# Mutating a minibinder against Cas2

Target, the CRISPR-associated endoribonuclease Cas2 from Chloroflexota: MLVVVCYDIPDDKRRNKASNILKGFGTRVQRSVFECDITSIQFDKLKENLKRVIEEGDGLRYYILCSNCIEKIEVVQGMPVTKTQLYFAV

Starting binder, 94 residues: SYKMLLRLFLRKLKEYAKVKISPEEVLNLPGFEFDEDDLSPEETALYFYEDDGNYYVLVIDPKGNKEGYKIKTKEAYDILIEMAQEAQEAKLNQ

The predicted pose of the binder on its target:
């Protein structure tokens, strides 16, 4: 499934930690937006990991796109809809 | 511990690698994005990149030493991704 993750995290350290977690699940397509082509099990892991980083005052939103909606995505400028790159920090 | 999981990952990476390649070969792939801000002197950076049916792993240790690998199969590549994710999760929960 394609999950679009949008966040608004003012704290630099928490924001970097959240983006580093997201890089293991998908591709950054905007400054604070990722596209994650993942299974439901992977999505549960992503939600659990981000829950540990998010604090009161932060914004975090998930949009789960159906197959028909994915086909209708229009990219005017910027990153392609899905990239084939992942990153982990250990 | 996450350190044990990282050692297991690195062992399997060498086992599943079709060939060790120069890190520049990965860094220069079209569409591969490298951000020096991802690097930390306390962490090993693991990059996974798929291009035209080829599967690449770039490892950057805390000292900045880089090693590149081309992986045998999609199945091996996916196992390595799962192991890297488990290692990162173990570190996050520490």
């Amino acid at each position: 499934m394609l999950v679009v993750v949008c966040y608004d995290i003012p704290d630099d350290k928490r924001r970097n930690k959240a983006s580093n977690i997201l890089k293991g699940f998908g591709t950054r397509v905007q400054r604070s937006v990722f596209e994650c082509d993942i299974t439901s099990i992977q999505f549960d892991k992503l939600k659990e990991n981000l829950k540990r980083v998010i604090e009161e005052g932060d914004g975090l939103r998930y949009y789960i796109l159906c197959s028909n909606c994915i086909e209708k995505i229009e990219v005017v400028q910027g990153m392609p809809v899905t990239k084939t790159q992942l990153y982990f920090a250990v | 511990s996450y350190k044990m999981l990282l050692r297991l990952f690195l062992r399997k990476l060498k086992e599943y690698a079709k060939v060790k390649i120069s890190p520049e070969e990965v860094l220069n792939l079209p569409g591969f994005e490298f951000d020096e801000d991802d690097l930390s002197p306390e962490e090993t950076a693991l990059y996974f990149y798929e291009d035209d049916g080829n599967y690449y792993v770039l490892v950057i240790d805390p000292k900045g030493n880089k090693e590149g690998y081309k992986i045998k199969t999609k199945e091996a590549y996916d196992i390595l991704i799962e192991m890297a994710q488990e290692a990162q999760e173990a570190k996050l929960n520490q």

The site combines the target's C-terminal strand, Gln85 to Val90, with neighboring helices. The binder's second strand pairs with that strand through backbone hydrogen bonds, flanked by the preceding loop and the third helix. All structures and binding outcomes here are computed, and none has been measured.

Each variant is built on, and compared with, the best design so far, called the incumbent. Residues are the binder's unless marked as the target's.

## 1. T44W/K91A

T44W/K91A has no appreciable effect on predicted binding. Strand position 44 hydrogen-bonds to target Val90 through its backbone, which tryptophan does as well as threonine. Helix residue 91 and Tyr2 both lose their packing against that valine, apparently at little net cost. The starting design remains the incumbent.

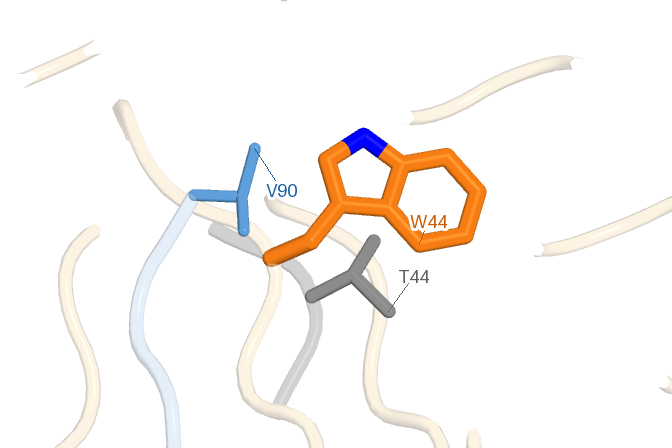
T44W beside target Val90, with the old side chain gray, the new one orange and target residues blue. The close-ups each come from a single predicted structure, whose polar contacts are dashed; only those that persist from model to model count as bonds in the text.

## 2. F48L/Y49N

Binding-wise, the F48L/Y49N variant is predicted to be improved. On the strand, Leu48 keeps phenylalanine's backbone bond to target Leu86 and its packing on target Phe88. Asn49 lies against target Gln85, as tyrosine did, and adds a hydrogen bond, a natural pairing of amides. In the loop, Asp35 gains contacts with target Lys23 and Tyr87. This variant cannot divide the credit between its mutations, and both are carried forward.

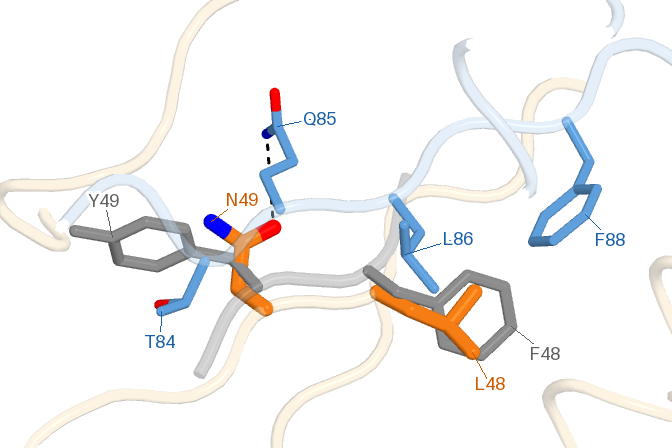
F48L/Y49N with target Thr84, Gln85, Leu86 and Phe88.

## 3. E43T

The E43T mutation compromises predicted affinity. Glu43, just before the strand, rests against target Val90, whereas the shorter threonine only grazes it. Asp35 also loses its packing on target Lys23 and Tyr87, so the cost may be spread along the loop. Glu43 stays.

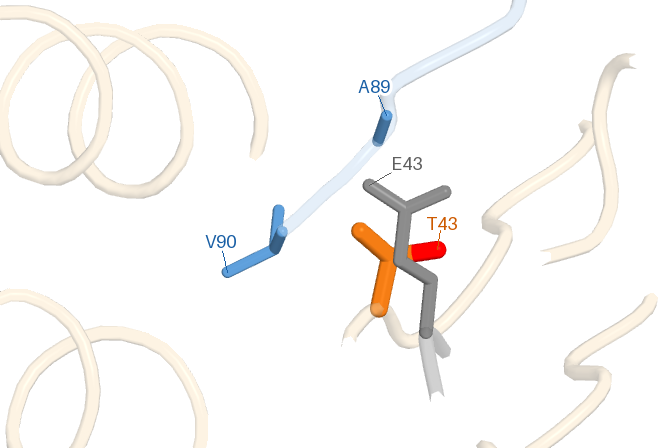
E43T near target Ala89 and Val90.

## 4. D35E

By the model's reckoning, the D35E variant is a stronger binder than the incumbent, and it takes over. Either acid at this loop position forms a salt bridge with target Lys23 and packs on it and target Tyr87. The gains appear elsewhere: Leu39 and Glu43 meet target Ala89, and Tyr47 meets target Gln85. The loop may simply settle better.

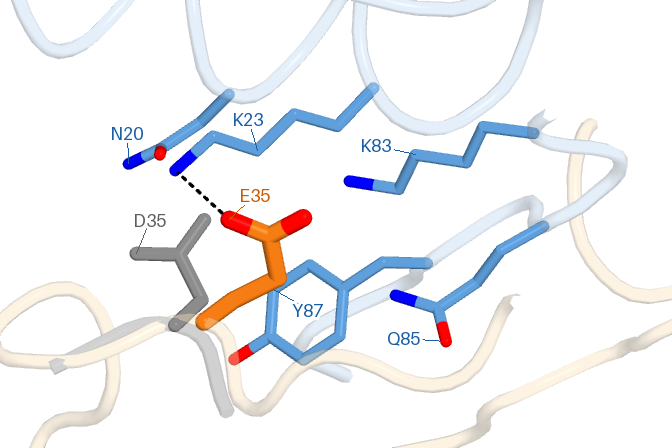
D35E amid target Asn20, Lys23, Lys83, Gln85 and Tyr87.

## 5. L48V

The binder bearing L48V is expected to stick to the target less well than the incumbent. The backbone bond survives, but the side chain now packs on target Leu86 instead of target Phe88. Valine suits strands, yet is probably too short to reach the aromatic ring. Glu89 also loses its salt bridge to target Lys45. Leu48 is kept.

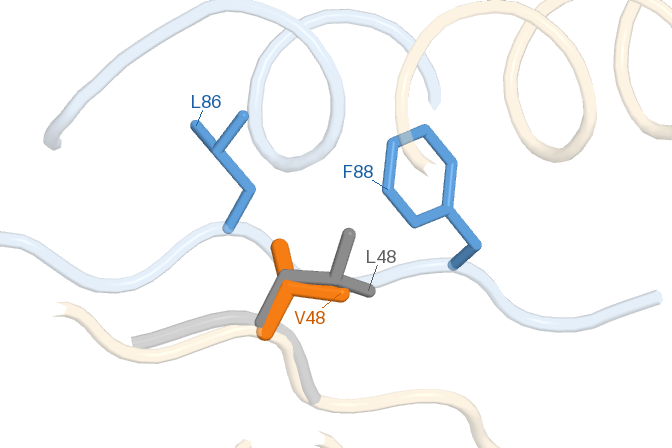
L48V beside target Leu86 and Phe88.

## 6. L48F

L48F greatly weakens predicted binding and is dropped. The restored phenylalanine has leucine's contacts with target Leu86 and Phe88, but others disappear: Glu35 with target Tyr87, Leu39 with target Ala89, and Glu89 with target Lys45. The bulkier ring may shift how the binder sits. This reversal suggests that leucine contributed to the gain in variant 2.

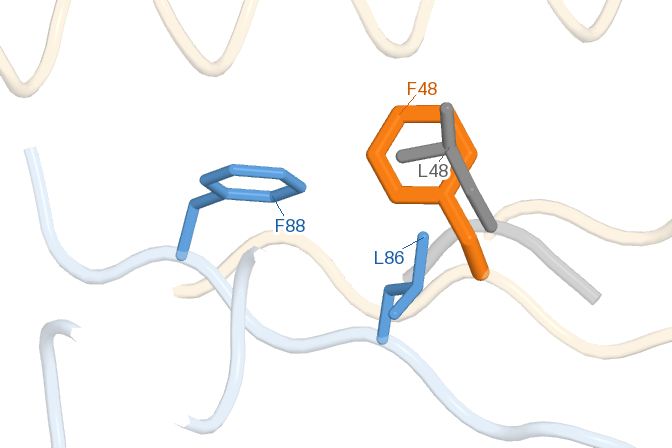
L48F beside target Leu86 and Phe88.

## 7. D38E/Y47A

Binding-wise, the D38E/Y47A variant is severely impaired in the prediction. Loop residue 38 keeps its salt bridge to target Lys23 but leaves target Asn20. On the strand, alanine scarcely reaches target Gln85 and Tyr87, which Tyr47 covered. Glu35 also loses its hold on target Lys23 and Tyr87. Removing the ring is a plausible cause, though neither mutation is tested alone. Both are discarded.

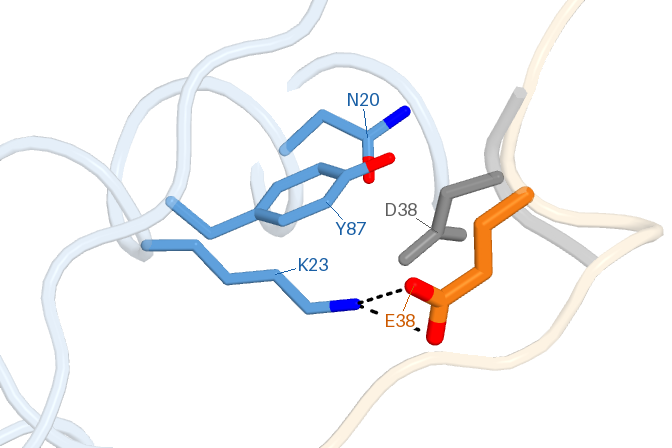
D38E near target Asn20, Lys23 and Tyr87.

## 8. N49M

The N49M mutation sharply compromises computed affinity. Methionine still lies against target Gln85 but cannot reproduce asparagine's hydrogen bond, and neighboring Tyr47 loses contact with the same glutamine. This strand position seems to need a polar partner as well as packing, so Asn49 stays.

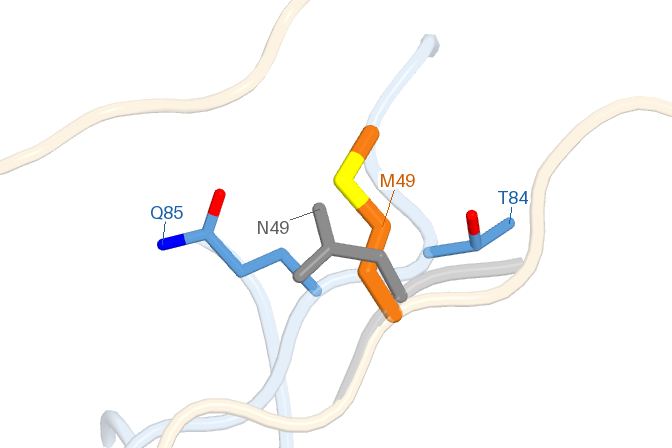
N49M beside target Thr84 and Gln85.

## 9. L92N

By the model's reckoning, the L92N variant is a weaker binder than the incumbent. Near the end of the third helix, Leu92 packs on target Ile21 and Asn49. Asparagine only brushes the isoleucine, and its polar amide is probably a poor match for that hydrocarbon surface. Glu89 also trades target Lys45 for target Arg52, coming near the like-charged target Glu48. Leucine is retained.

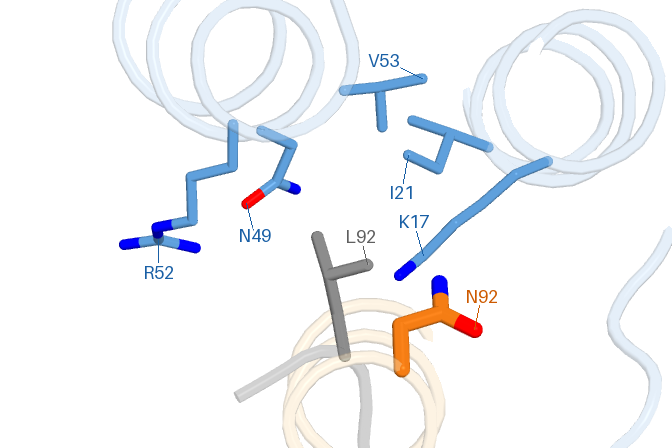
L92N among target Lys17, Ile21, Asn49, Arg52 and Val53.

## 10. L46A/N49A

The binder bearing L46A/N49A is predicted to stick far less well than the incumbent. Ala46 keeps the backbone bond to target Phe88 but loses leucine's packing on the ring, while Ala49 gives up the hydrogen bond to target Gln85. The two costs cannot be separated, but backbone pairing alone seems insufficient. Neither mutation is kept.

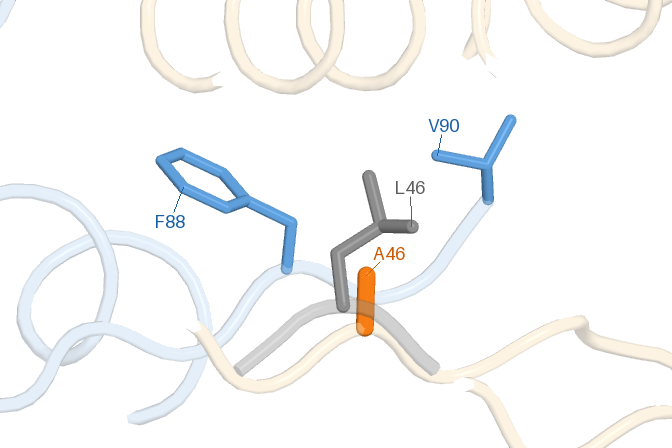
L46A beside target Phe88 and Val90.

## 11. E35A/Q88E

E35A/Q88E markedly weakens modelled binding. Ala35 still touches target Tyr87 but has no polar group to offer target Lys23. On the helix, Glu88 retains glutamine's packing on target Phe88 and adds a hydrogen bond to the backbone of target Ala89. Either the lost lysine contact or the new charge beside an aromatic ring could be responsible. The incumbent stands.

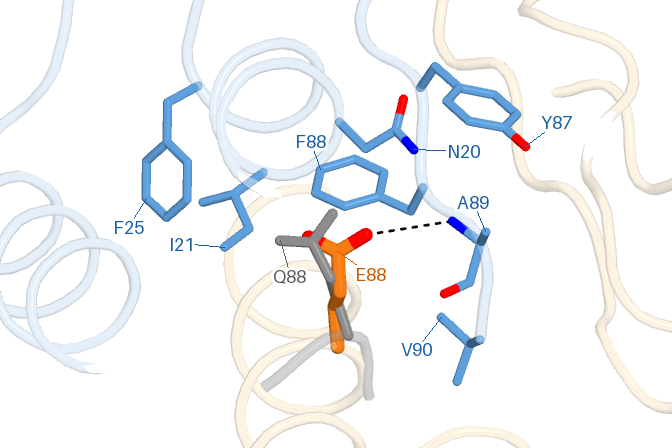
Q88E with target Asn20, Ile21, Phe25, Tyr87, Phe88, Ala89 and Val90.

## 12. E89D

Binding-wise, the E89D variant is predicted to be heavily impaired. From the third helix, Glu89 forms a salt bridge with target Lys45, whereas aspartate hydrogen-bonds to target Asn49 instead. The charge is unchanged, but a side chain one methylene shorter apparently cannot reach the lysine from here. Glu89 stays.

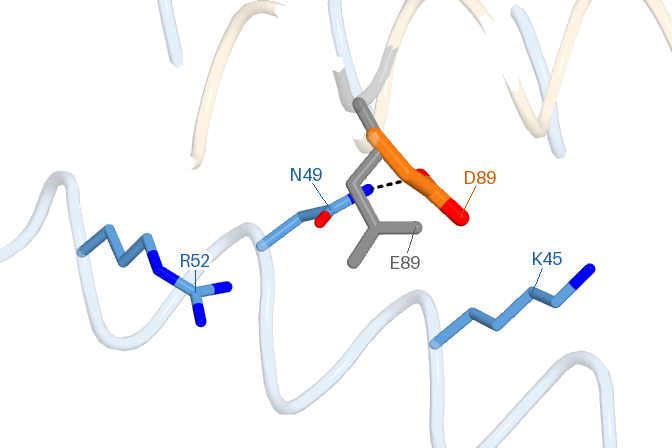
E89D near target Lys45, Asn49 and Arg52.

## 13. F32P

The F32P mutation lowers predicted affinity and is set aside. Neither residue at this loop position does more than graze target Gln85. Next door, however, Glu33 loses its backbone bond to that glutamine and its salt bridge to target Lys83. Proline restricts the backbone and may bend the loop out of position.

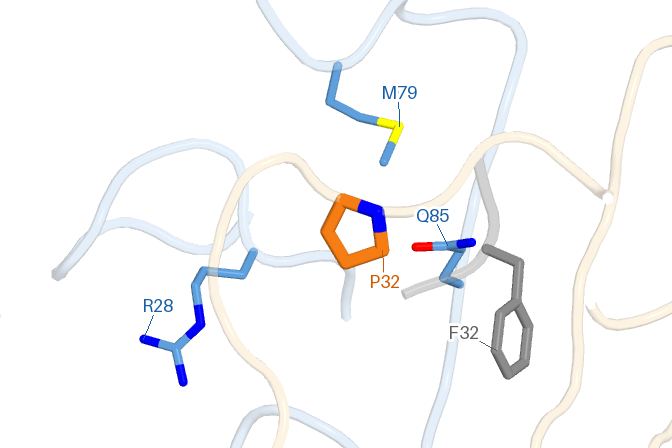
F32P near target Arg28, Met79 and Gln85, with the old binder laid onto the new pose.

## 14. E86D

By the model's reckoning, the E86D variant binds more strongly than the incumbent and replaces it. Glu86, on the third helix, hardly contacts target Lys45, but Asp86 forms a salt bridge with it. Glu89 gives up its own bridge to that lysine, and Glu33 its bridge to target Lys83. The shortening that hurt at position 89 helps here, presumably because it places the carboxylate better.

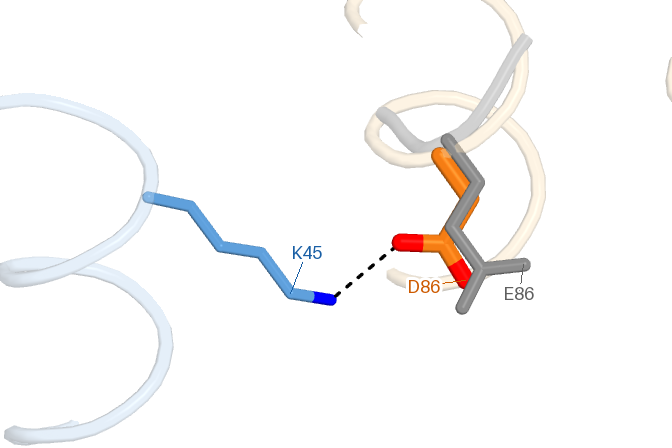
E86D beside target Lys45.

## 15. E35N

The binder bearing E35N is expected to stick about as well as the incumbent. Asparagine replaces the salt bridge to target Lys23 with a hydrogen bond and still packs on it and target Tyr87. A neutral polar group therefore seems sufficient. Since asparagine is as short as aspartate, length alone is unlikely to explain variant 4. Glu35 remains.

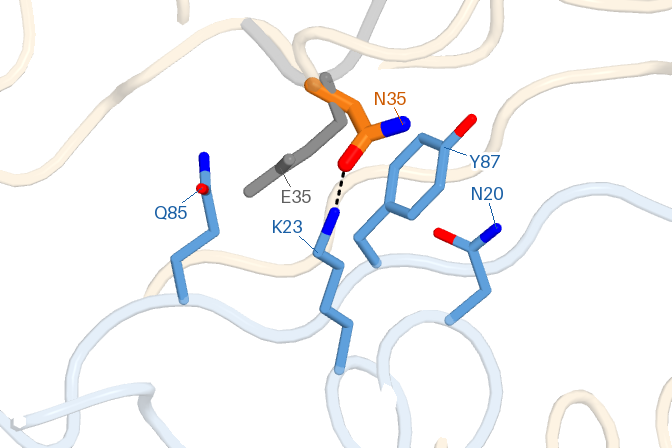
E35N amid target Asn20, Lys23, Gln85 and Tyr87.

## 16. F32L/D38Y

F32L/D38Y weakens predicted binding. In the loop, Leu32 packs on target Lys83, where phenylalanine only skimmed target Gln85. Tyr38 finds no lasting partner, though Asp38 has just a faint contact with target Asn20 to lose. Asn49 also stops packing on target Gln85. These changes do not clearly explain the decline or single out either mutation, and both are dropped.

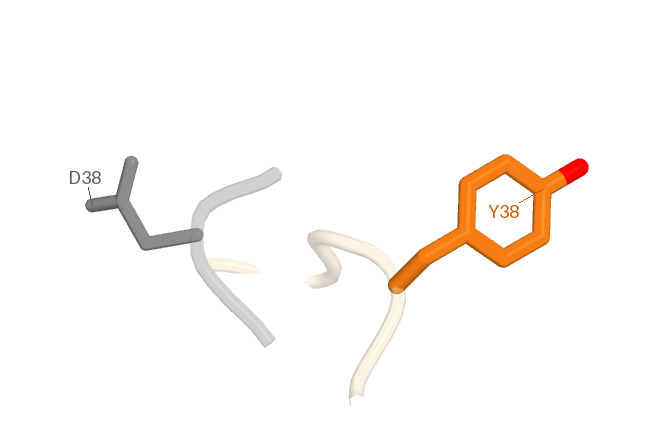
D38Y, with the old binder laid onto the new pose and no target residue close enough to draw.

## 17. L48F

Binding-wise, the L48F variant, now built alongside Asp86, is predicted to be greatly impaired. Leu48 bonds to target Leu86 and packs on target Phe88, but with phenylalanine the complex cannot be placed reliably, so its contacts are unknown. The result agrees with variant 6, and leucine stays.

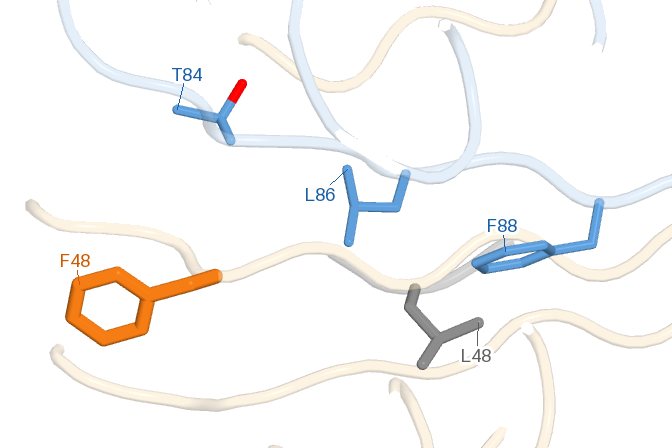
L48F with target Thr84, Leu86 and Phe88, the variant laid onto the earlier design's pose.

## 18. E33F

The E33F mutation spares predicted affinity. Loop residue 33 keeps its backbone bond to target Gln85, and the new ring packs on that residue and target Lys83. Asp38 gains contact with target Tyr87 as Glu35 loses it. The extra packing brings no clear net benefit, so the incumbent is unchanged.

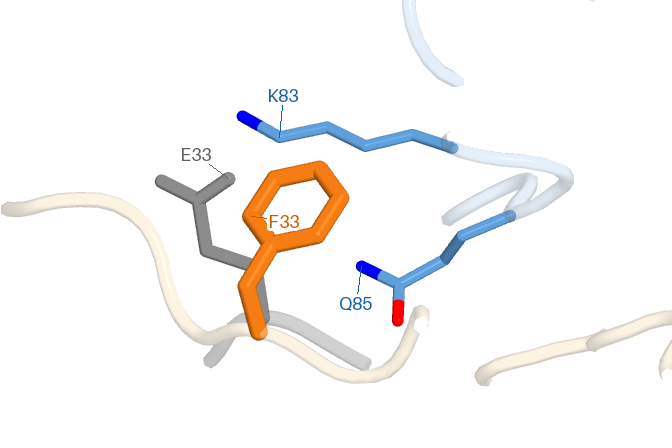
E33F beside target Lys83 and Gln85.

## What this target wants

The best design is variant 14, which carries D35E/F48L/Y49N/E86D and is predicted to bind far better than the start.

Final sequence: SYKMLLRLFLRKLKEYAKVKISPEEVLNLPGFEFEEDDLSPEETALYLNEDDGNYYVLVIDPKGNKEGYKIKTKEAYDILIEMAQDAQEAKLNQ

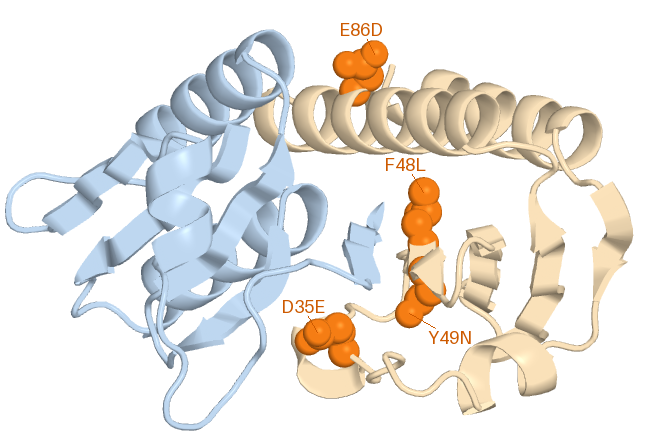
The final complex, with the target pale blue, the binder pale orange and side chains that differ from the start as orange spheres.

The predictions favor a binder strand whose positions 44, 46, 48 and 50 pair with the backbone of target Val90, Phe88, Leu86 and Thr84. Target Phe88 is the hydrophobic center, covered by Leu46, Leu48 and the third helix. Position 48 prefers leucine to smaller valine or bulkier phenylalanine. On the strand's other face, Asn49 hydrogen-bonds to target Gln85 and Tyr47 covers target Tyr87, although the evidence for Tyr47 and Leu46 comes only from paired mutations.

Around that strand, the predictions favor glutamate or asparagine at 35 for target Lys23, glutamate over threonine at 43 beside target Val90, and hydrophobic Leu92 against target Ile21. Target Lys45 wants a well-placed acid, best supplied here by Asp86, with glutamate retained at 89.

They argue against proline at 32, methionine at 49, aspartate at 89 and stripping the strand's side chains to alanine. Positions 33 and 44, whose hydrogen bonds come from the backbone, appear more tolerant.